The target is the medium/long-chain acyl-CoA thioesterase YigI from Burkholderiales.

Target sequence: MANTPVSHAEPLDDAVAAKIRASFDKQGVMMHWDAQISHLADGHCEISLPFSDKVNQQHGYFHGGVIGAIADSAGGYAGYTRISPDQELVTAEYKLNILAPGKGDTLVGRGQVVKAGRTLIVATAELFVIDGGKWTLCAMMQQTLFVLAANPSASASPTSR

Starting minibinder sequence: SNEEDELFVEIVEEAVERNHALEGEDFDEFMALIRIIAERGEDALTDEQEAAYLRFVARILAN

Predicted complex (target, then binder):
Amino acid sequence: MANTPVSHAEPLDDAVAAKIRASFDKQGVMMHWDAQISHLADGHCEISLPFSDKVNQQHGYFHGGVIGAIADSAGGYAGYTRISPDQELVTAEYKLNILAPGKGDTLVGRGQVVKAGRTLIVATAELFVIDGGKWTLCAMMQQTLFVLAANPSASASPTSR
Amino acid sequence: SNEEDELFVEIVEEAVERNHALEGEDFDEFMALIRIIAERGEDALTDEQEAAYLRFVARILAN
Repeated sequence: MANTPVSHAEPLDDAVAAKIRASFDKQGVMMHWDAQISHLADGHCEISLPFSDKVNQQHGYFHGGVIGAIADSAGGYAGYTRISPDQELVTAEYKLNILAPGKGDTLVGRGQVVKAGRTLIVATAELFVIDGGKWTLCAMMQQTLFVLAANPSASASPTSR
Repeated sequence: SNEEDELFVEIVEEAVERNHALEGEDFDEFMALIRIIAERGEDALTDEQEAAYLRFVARILAN
């Protein structure tokens, strides 16, 4: 139910959070755009992105490709909060609906897990533009993500040290 | 909730339809497994159902 309060009952494991933040920091395009993870919790990831010439389409709106990239990362990282640090996700499919013009000074992507199992995670992302403090929903993404088997070497703690 | 389960099923169904890796009877069988997972979790699958499910997943990801 869309109006059901989102629960943050479990704190996010530090190792999971660190992996997600390290992965985000390695995304050159996100760093180039000055995008930031503004919220990270169990089942949730929010990414904010300031407007600039680097992200516009020629008439001063956020480029649709930028909106898609933020949505993909926000929903994907929300999914990553539900797997162990030695696991990976593969996007089987996503659907992006553009709902309004991307006009504003800030783009915010709010990713949320709908349901997570052992092998399958479904996530959504809502994309908002902020213009003068006013939030407008401009896009939504739905994602189907499959969990890859754990990498044995990545899951092992270095007990010899 | 029932609404979250229905949203889960709907999103997966749309993704698999667009993927085209599974059609006809295979699509129907996969979606029957997805409904079990949505309602009762992955642990509700029998060993035979889980094996079939994983083979379908492999086909989807290979496409």

Every structure and binding outcome described here comes from computation rather than experiment.

## Trial 1: I11N

The mutation I11N leaves predicted affinity diminished versus the parent sequence, meaning the best design so far. Ile11, in the binder's first helix, packs against Val122 and Gln142 on the target's strands. With asparagine, the binder cannot be placed reliably. A polar amide is probably a poor substitute for a branched hydrocarbon next to valine, and Ile11 stays.

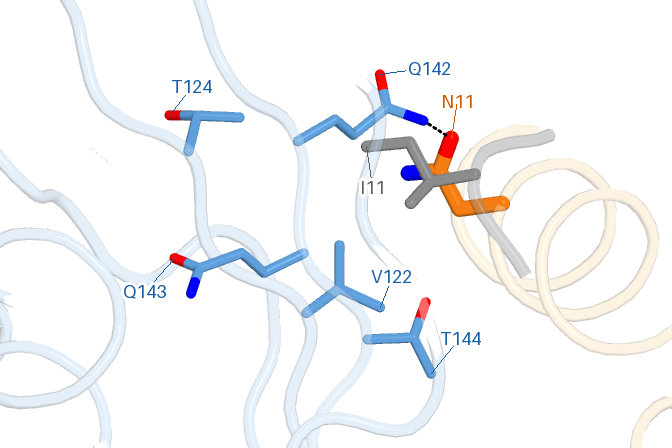
I11N near target Val122 and Gln142, with the old side chain gray, the new one orange and target residues blue. Here and below, any dashes link polar atoms that lie close in one sampled model; the text counts only contacts that most of the models share.

## Trial 2: E14V

After E14V, the binder is expected to roughly match the parent sequence in affinity. Its first-helix Glu14 forms a salt bridge with target Lys95, which valine only grazes. Meanwhile, binder Glu42 gains a hydrogen bond to the backbone of target Leu120. Either the bridge contributes little or that gain may offset its loss. The mutation is not carried forward.

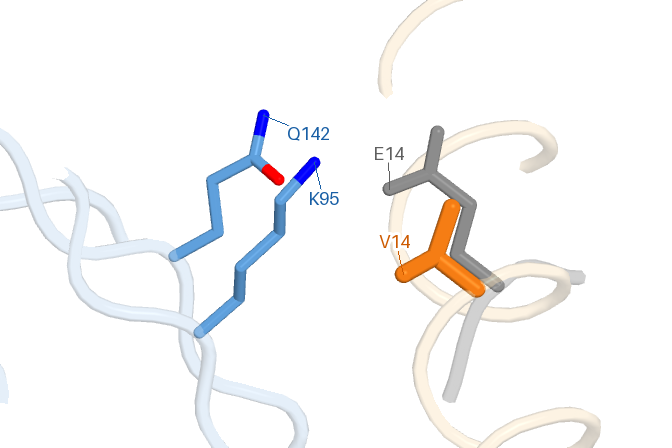
E14V beside target Lys95 and Gln142.

## Trial 3: Y53S

For Y53S, the predicted change in binding is a decrease. Tyr53, in the binder's third helix, hydrogen-bonds to Thr119 in a target loop, whereas the serine variant has no dependable pose. Serine keeps a hydroxyl but lacks the ring, suggesting that reach or bulk matters here. The mutation is dropped.

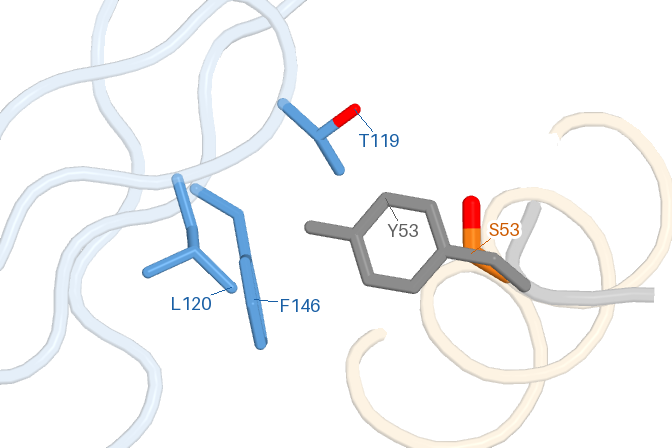
Y53S with target Thr119, Leu120 and Phe146.

## Trial 4: Y53F

Y53F leaves predicted affinity improved over the parent sequence. Binder Phe53 gives up the hydrogen bond to target Thr119 and rests against that residue instead. Threonine has a methyl group as well as a hydroxyl, so it can suit a nonpolar neighbor. Together with the serine result, this points to the ring as the useful part. Phe53 is carried forward.

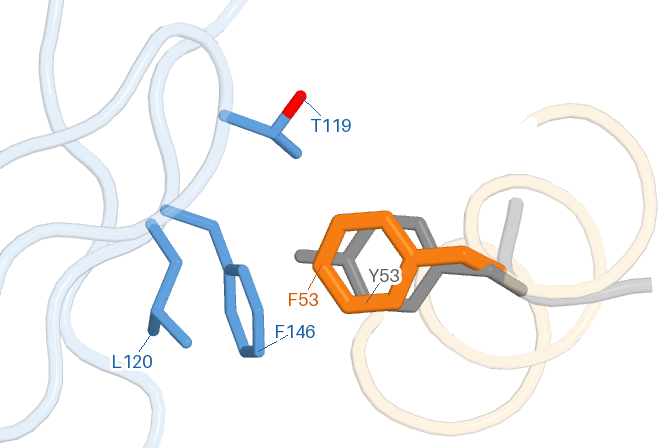
Y53F with target Thr119, Leu120 and Phe146.

## Trial 5: F53Q

After F53Q, the binder is expected to lose much affinity relative to the parent sequence. The ring that lies against target Thr119 is gone, and no trustworthy pose emerges. Glutamine has length but is flexible and polar, which strengthens the case for a flat, hydrophobic surface here. The binder keeps Phe53.

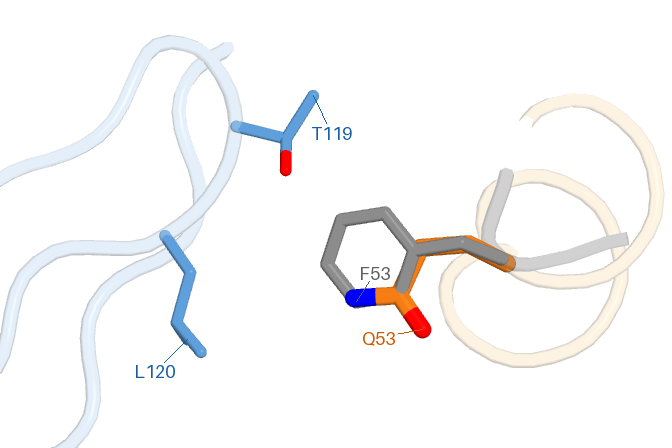
F53Q next to target Thr119 and Leu120.

## Trial 6: L61G

The computed effect of L61G is a decrease in binding. Leu61, near the end of the binder's third helix, packs against target Phe146, while glycine hardly reaches it. Losing this hydrophobic contact is a likely cause, and glycine may also loosen the helix. Leu61 stays.

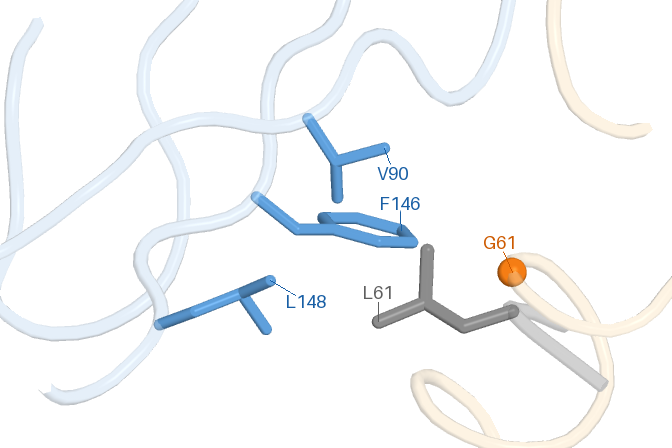
L61G near target Val90, Phe146 and Leu148.

## Trial 7: E42Y

With E42Y, predicted affinity stands far below that of the parent sequence. From a binder loop, Glu42 nestles against target Arg118 and Thr119 and hydrogen-bonds to both backbones. It also makes a salt bridge with the arginine and a hydrogen bond with the threonine side chain. The tyrosine variant cannot be positioned with confidence, plausibly because a bulky neutral ring cannot reproduce a carboxylate's network. Glu42 is retained.

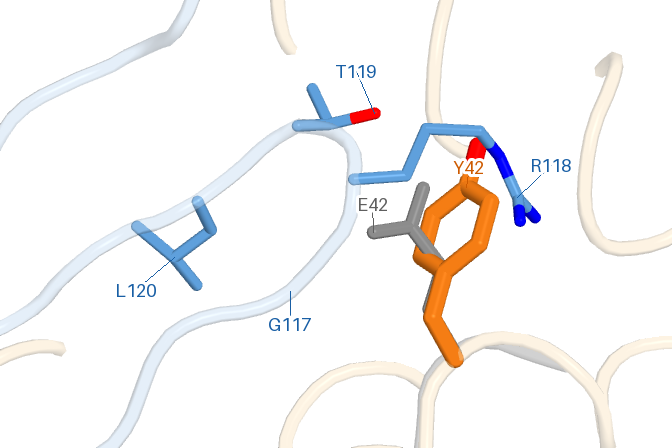
E42Y laid onto the parent's pose, beside target Gly117, Arg118, Thr119 and Leu120.

## Trial 8: E50Y

After E50Y, the binder shows a large predicted gain in affinity over the parent sequence. Its third-helix Glu50 forms a salt bridge with target Arg118. Tyrosine instead lies against that arginine and hydrogen-bonds to target Thr119, so both ring and hydroxyl appear useful here.

Nearby contacts shift too. Binder Glu42 loses its salt bridge to target Arg118 and its bond to the Thr119 side chain, but gains contact with target Gly117 and a bond to the Leu120 backbone. Binder Phe53 now also reaches that leucine. The benefit may reflect this whole rearrangement, and Tyr50 joins the parent sequence.

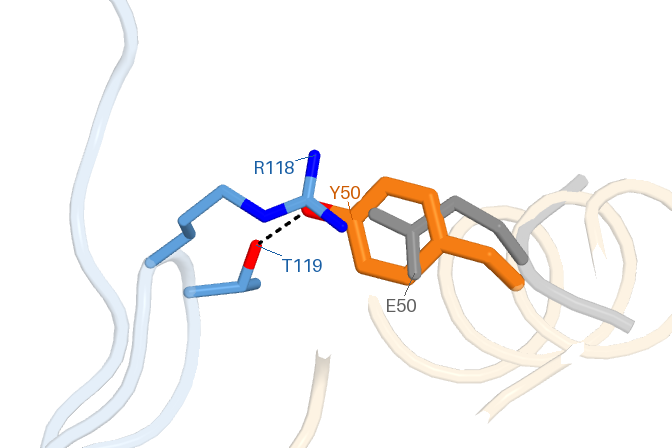
E50Y beside target Arg118 and Thr119.

## Trial 9: E6D

For E6D, the computed change in binding is essentially none. Neither glutamate nor aspartate at this position in the binder's first helix makes a lasting target contact. Shortening the side chain while keeping its charge presumably leaves the interface undisturbed. Glu6 stays.

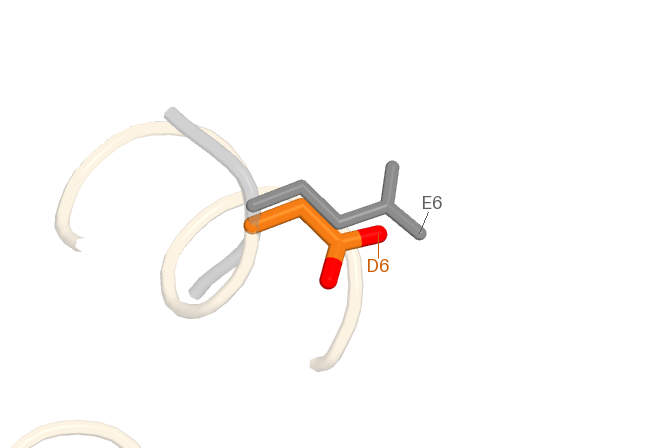
E6D, with no target residue close enough to draw.

## Trial 10: E13M

E13M leaves predicted affinity greatly diminished versus the parent sequence. Neither side chain at this first-helix position touches the target consistently, and binder Glu42 even regains its hydrogen bond to target Thr119. The contacts do not explain the loss. The binder keeps Glu13.

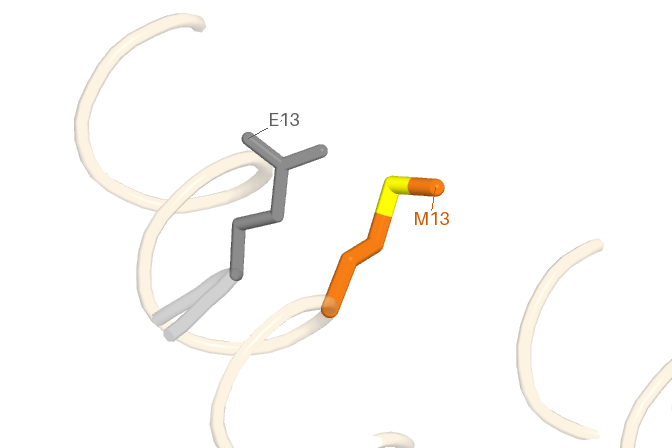
E13M, with no target residue within drawing range.

## Trial 11: A15D

After A15D, the binder is expected to gain affinity over the parent sequence. Its first-helix Ala15 sits against target Glu93 and Thr144. Aspartate preserves those contacts and adds hydrogen bonds to target Gln142 and to both the side chain and backbone of Thr144. Binder Glu14 and Glu42 also gain bonds to target Gln142 and Thr119, respectively. These bonds apparently outweigh any repulsion from the target's acidic Glu93. Asp15 is carried forward.

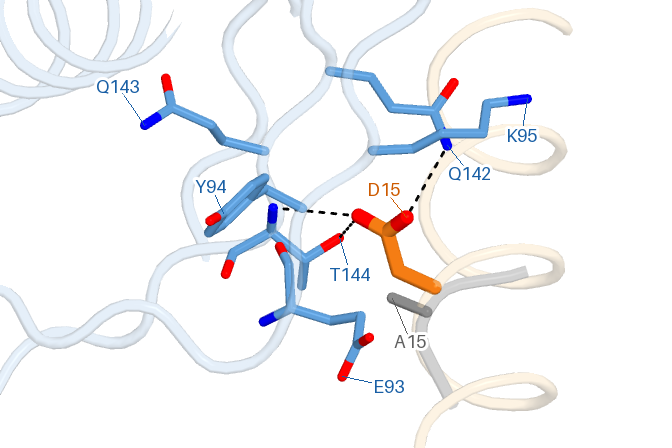
A15D among target Glu93, Gln142 and Thr144.

## Trial 12: D15S

The modelled effect of D15S is a decrease in binding. Serine touches target Glu93 and hydrogen-bonds to it and Thr144, but lacks aspartate's bonds to Gln142 and the Thr144 backbone. Farther away, binder Glu4 loses a salt bridge to target Lys115, and binder Ile60 loses contact with target Phe146. One short hydroxyl seems unable to replace two carboxylate oxygens, and Asp15 stays.

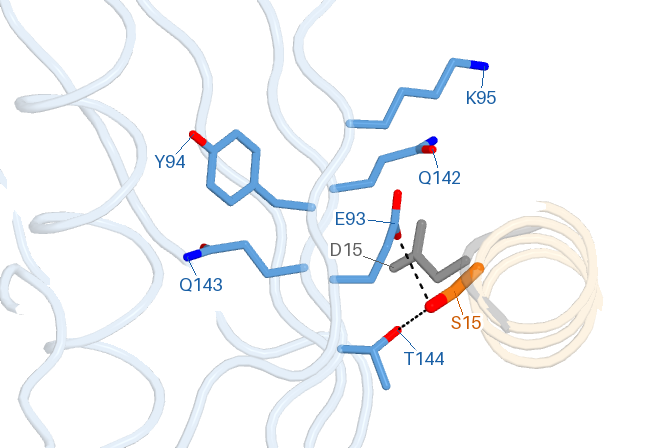
D15S among target Glu93, Gln142 and Thr144.

## Trial 13: A38V

With A38V, predicted affinity falls far short of the parent sequence's. Ala38, in the binder's second helix, hydrogen-bonds through its backbone to target Lys115. Valine replaces that bond with packing, and binder Glu4 loses its salt bridge to the same lysine. The extra bulk may push the lysine away from its polar partners. Ala38 is retained.

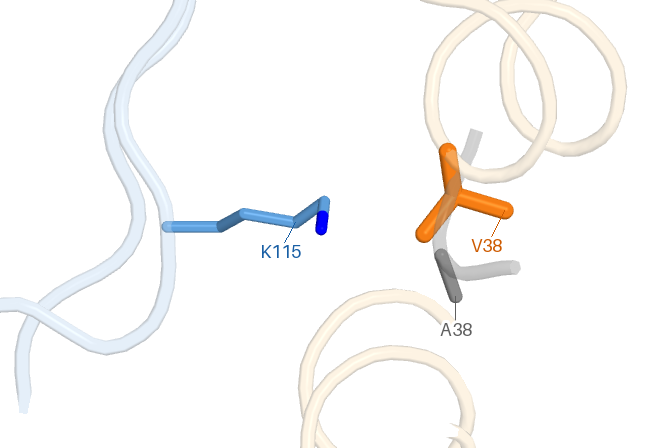
A38V next to target Lys115.

## Trial 14: I11M

After I11M, the binder shows a predicted loss of affinity relative to the parent sequence. Methionine keeps isoleucine's contacts with target Val122 and Gln142, reaches Thr124, and bonds through its own backbone to Gln142. However, binder Glu4 and Asp5 lose their salt bridges to target Lys115, and binder Leu7 leaves target Val114. The longer side chain may shift the first helix, so that local gains cost more elsewhere. Ile11 stays.

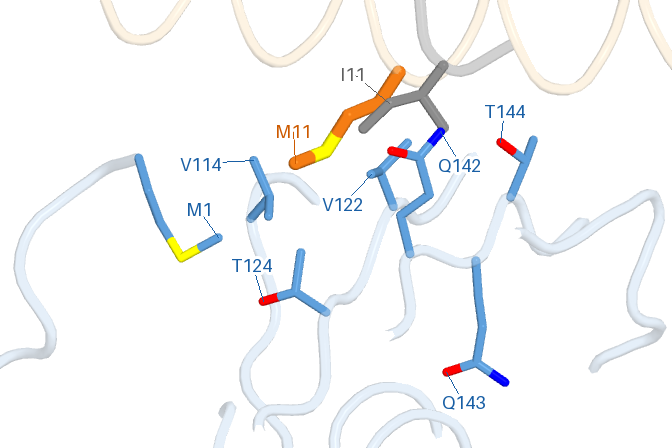
I11M near target Val114, Val122, Thr124 and Gln142.

## Trial 15: I11S

For I11S, the computed change in binding is a large decrease. Serine still touches target Gln142 but no longer packs against Val122. Also lost are binder Arg18's salt bridge to target Glu93 and binder Ala38's backbone bond to target Lys115. Taken with asparagine and methionine, this suggests that the position needs both hydrophobic character and a compact shape. The binder again keeps Ile11.

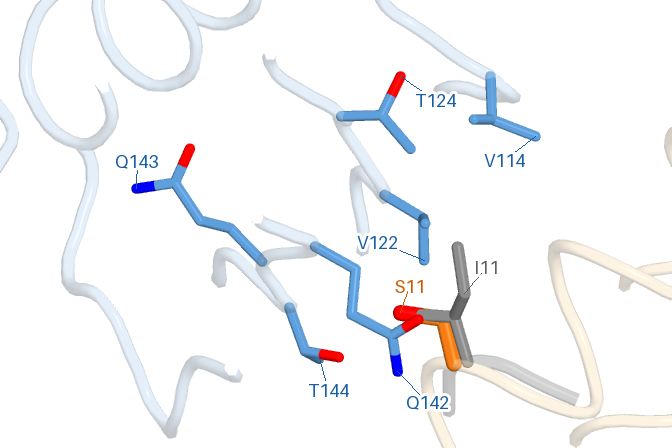
I11S near target Val122 and Gln142.

## Trial 16: N19I

N19I leaves predicted affinity sharply diminished versus the parent sequence. Asn19, in the binder's first helix, only brushes target Ala92 and Glu93, yet the isoleucine variant yields no reliable pose. A branched hydrophobic group may fit poorly beside the glutamate, but such light contacts do not explain the size of the loss. Asn19 stays.

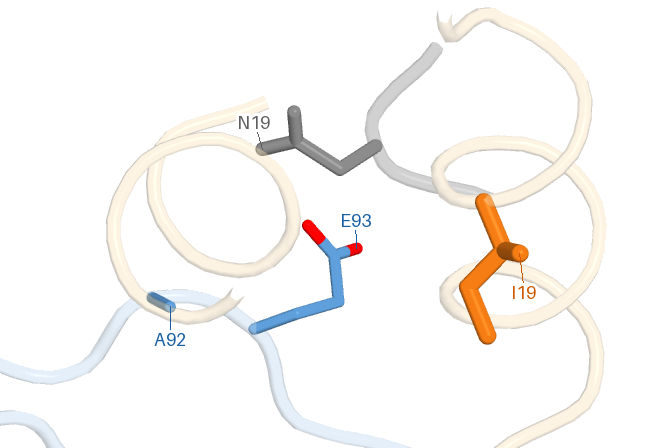
N19I laid onto the parent's pose, beside target Ala92 and Glu93.

## Trial 17: E4F

After E4F, the binder is expected to have lower affinity than the parent sequence. Glu4, early in its first helix, rests on target Val114 and forms a salt bridge with Lys115. Phenylalanine forfeits the bridge and only skims the valine, so it apparently offers too little packing in exchange. The mutation is dropped.

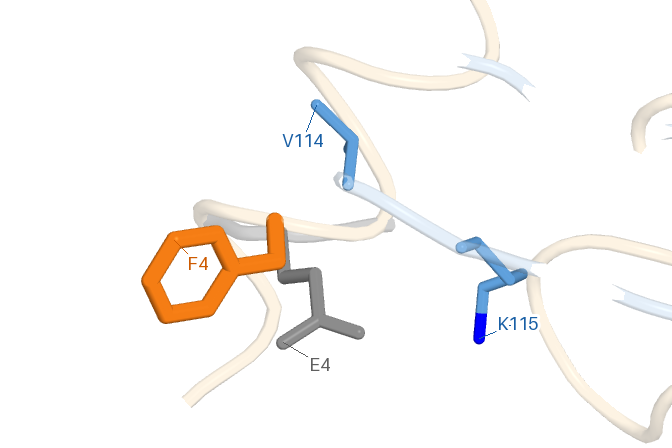
E4F beside target Val114 and Lys115.

## The resulting design

The best design carries A15D/E50Y/Y53F and is predicted to bind far better than the starting sequence, with a confidently modelled interface.

Final sequence: SNEEDELFVEIVEEDVERNHALEGEDFDEFMALIRIIAERGEDALTDEQYAAFLRFVARILAN

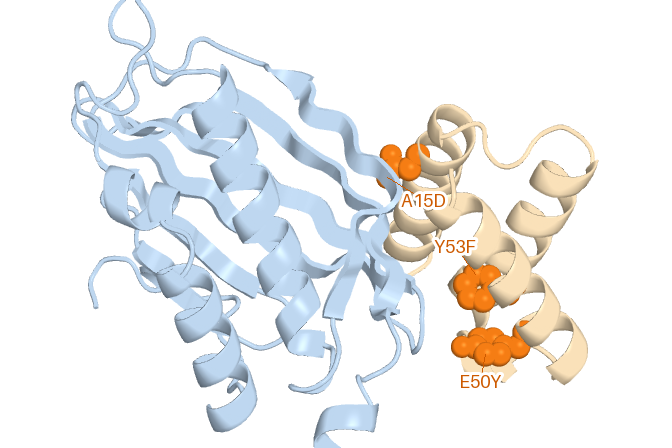
The whole final complex, with the target pale blue, the binder pale orange and the side chains of A15D/E50Y/Y53F as orange spheres.

## What the predictions favor

Along the target's strands, the predictions favor hydrophobic packing bordered by polar contacts. Binder Leu7, Phe8 and Ile11 cover target Val114, Leu120 and Val122, with isoleucine preferred over every replacement tried at position 11. Binder Asp15 supplies a carboxylate for target Gln142 and Thr144, while binder Arg18 pairs with target Glu93. Target Lys115 is met by the binder's acidic Glu4 and Asp5 and the backbone of its small Ala38.

At the target's loop around Arg118 and Thr119, the favored binder offers Glu42 for hydrogen bonds to the backbone, Tyr50 for its ring and hydroxyl, and Phe53 for a plain aromatic surface. Its hydrophobic Val57, Ile60 and Leu61 cover target Phe146.

The predictions argue against polar or longer side chains at binder position 11, losing the ring at 53, adding bulk at 38 or 42, removing the acids at 4 or 15, and stripping the side chain from 61. They also disfavor the hydrophobic replacements tried at binder Glu13 and Asn19, so a residue with little target contact is not necessarily free to change.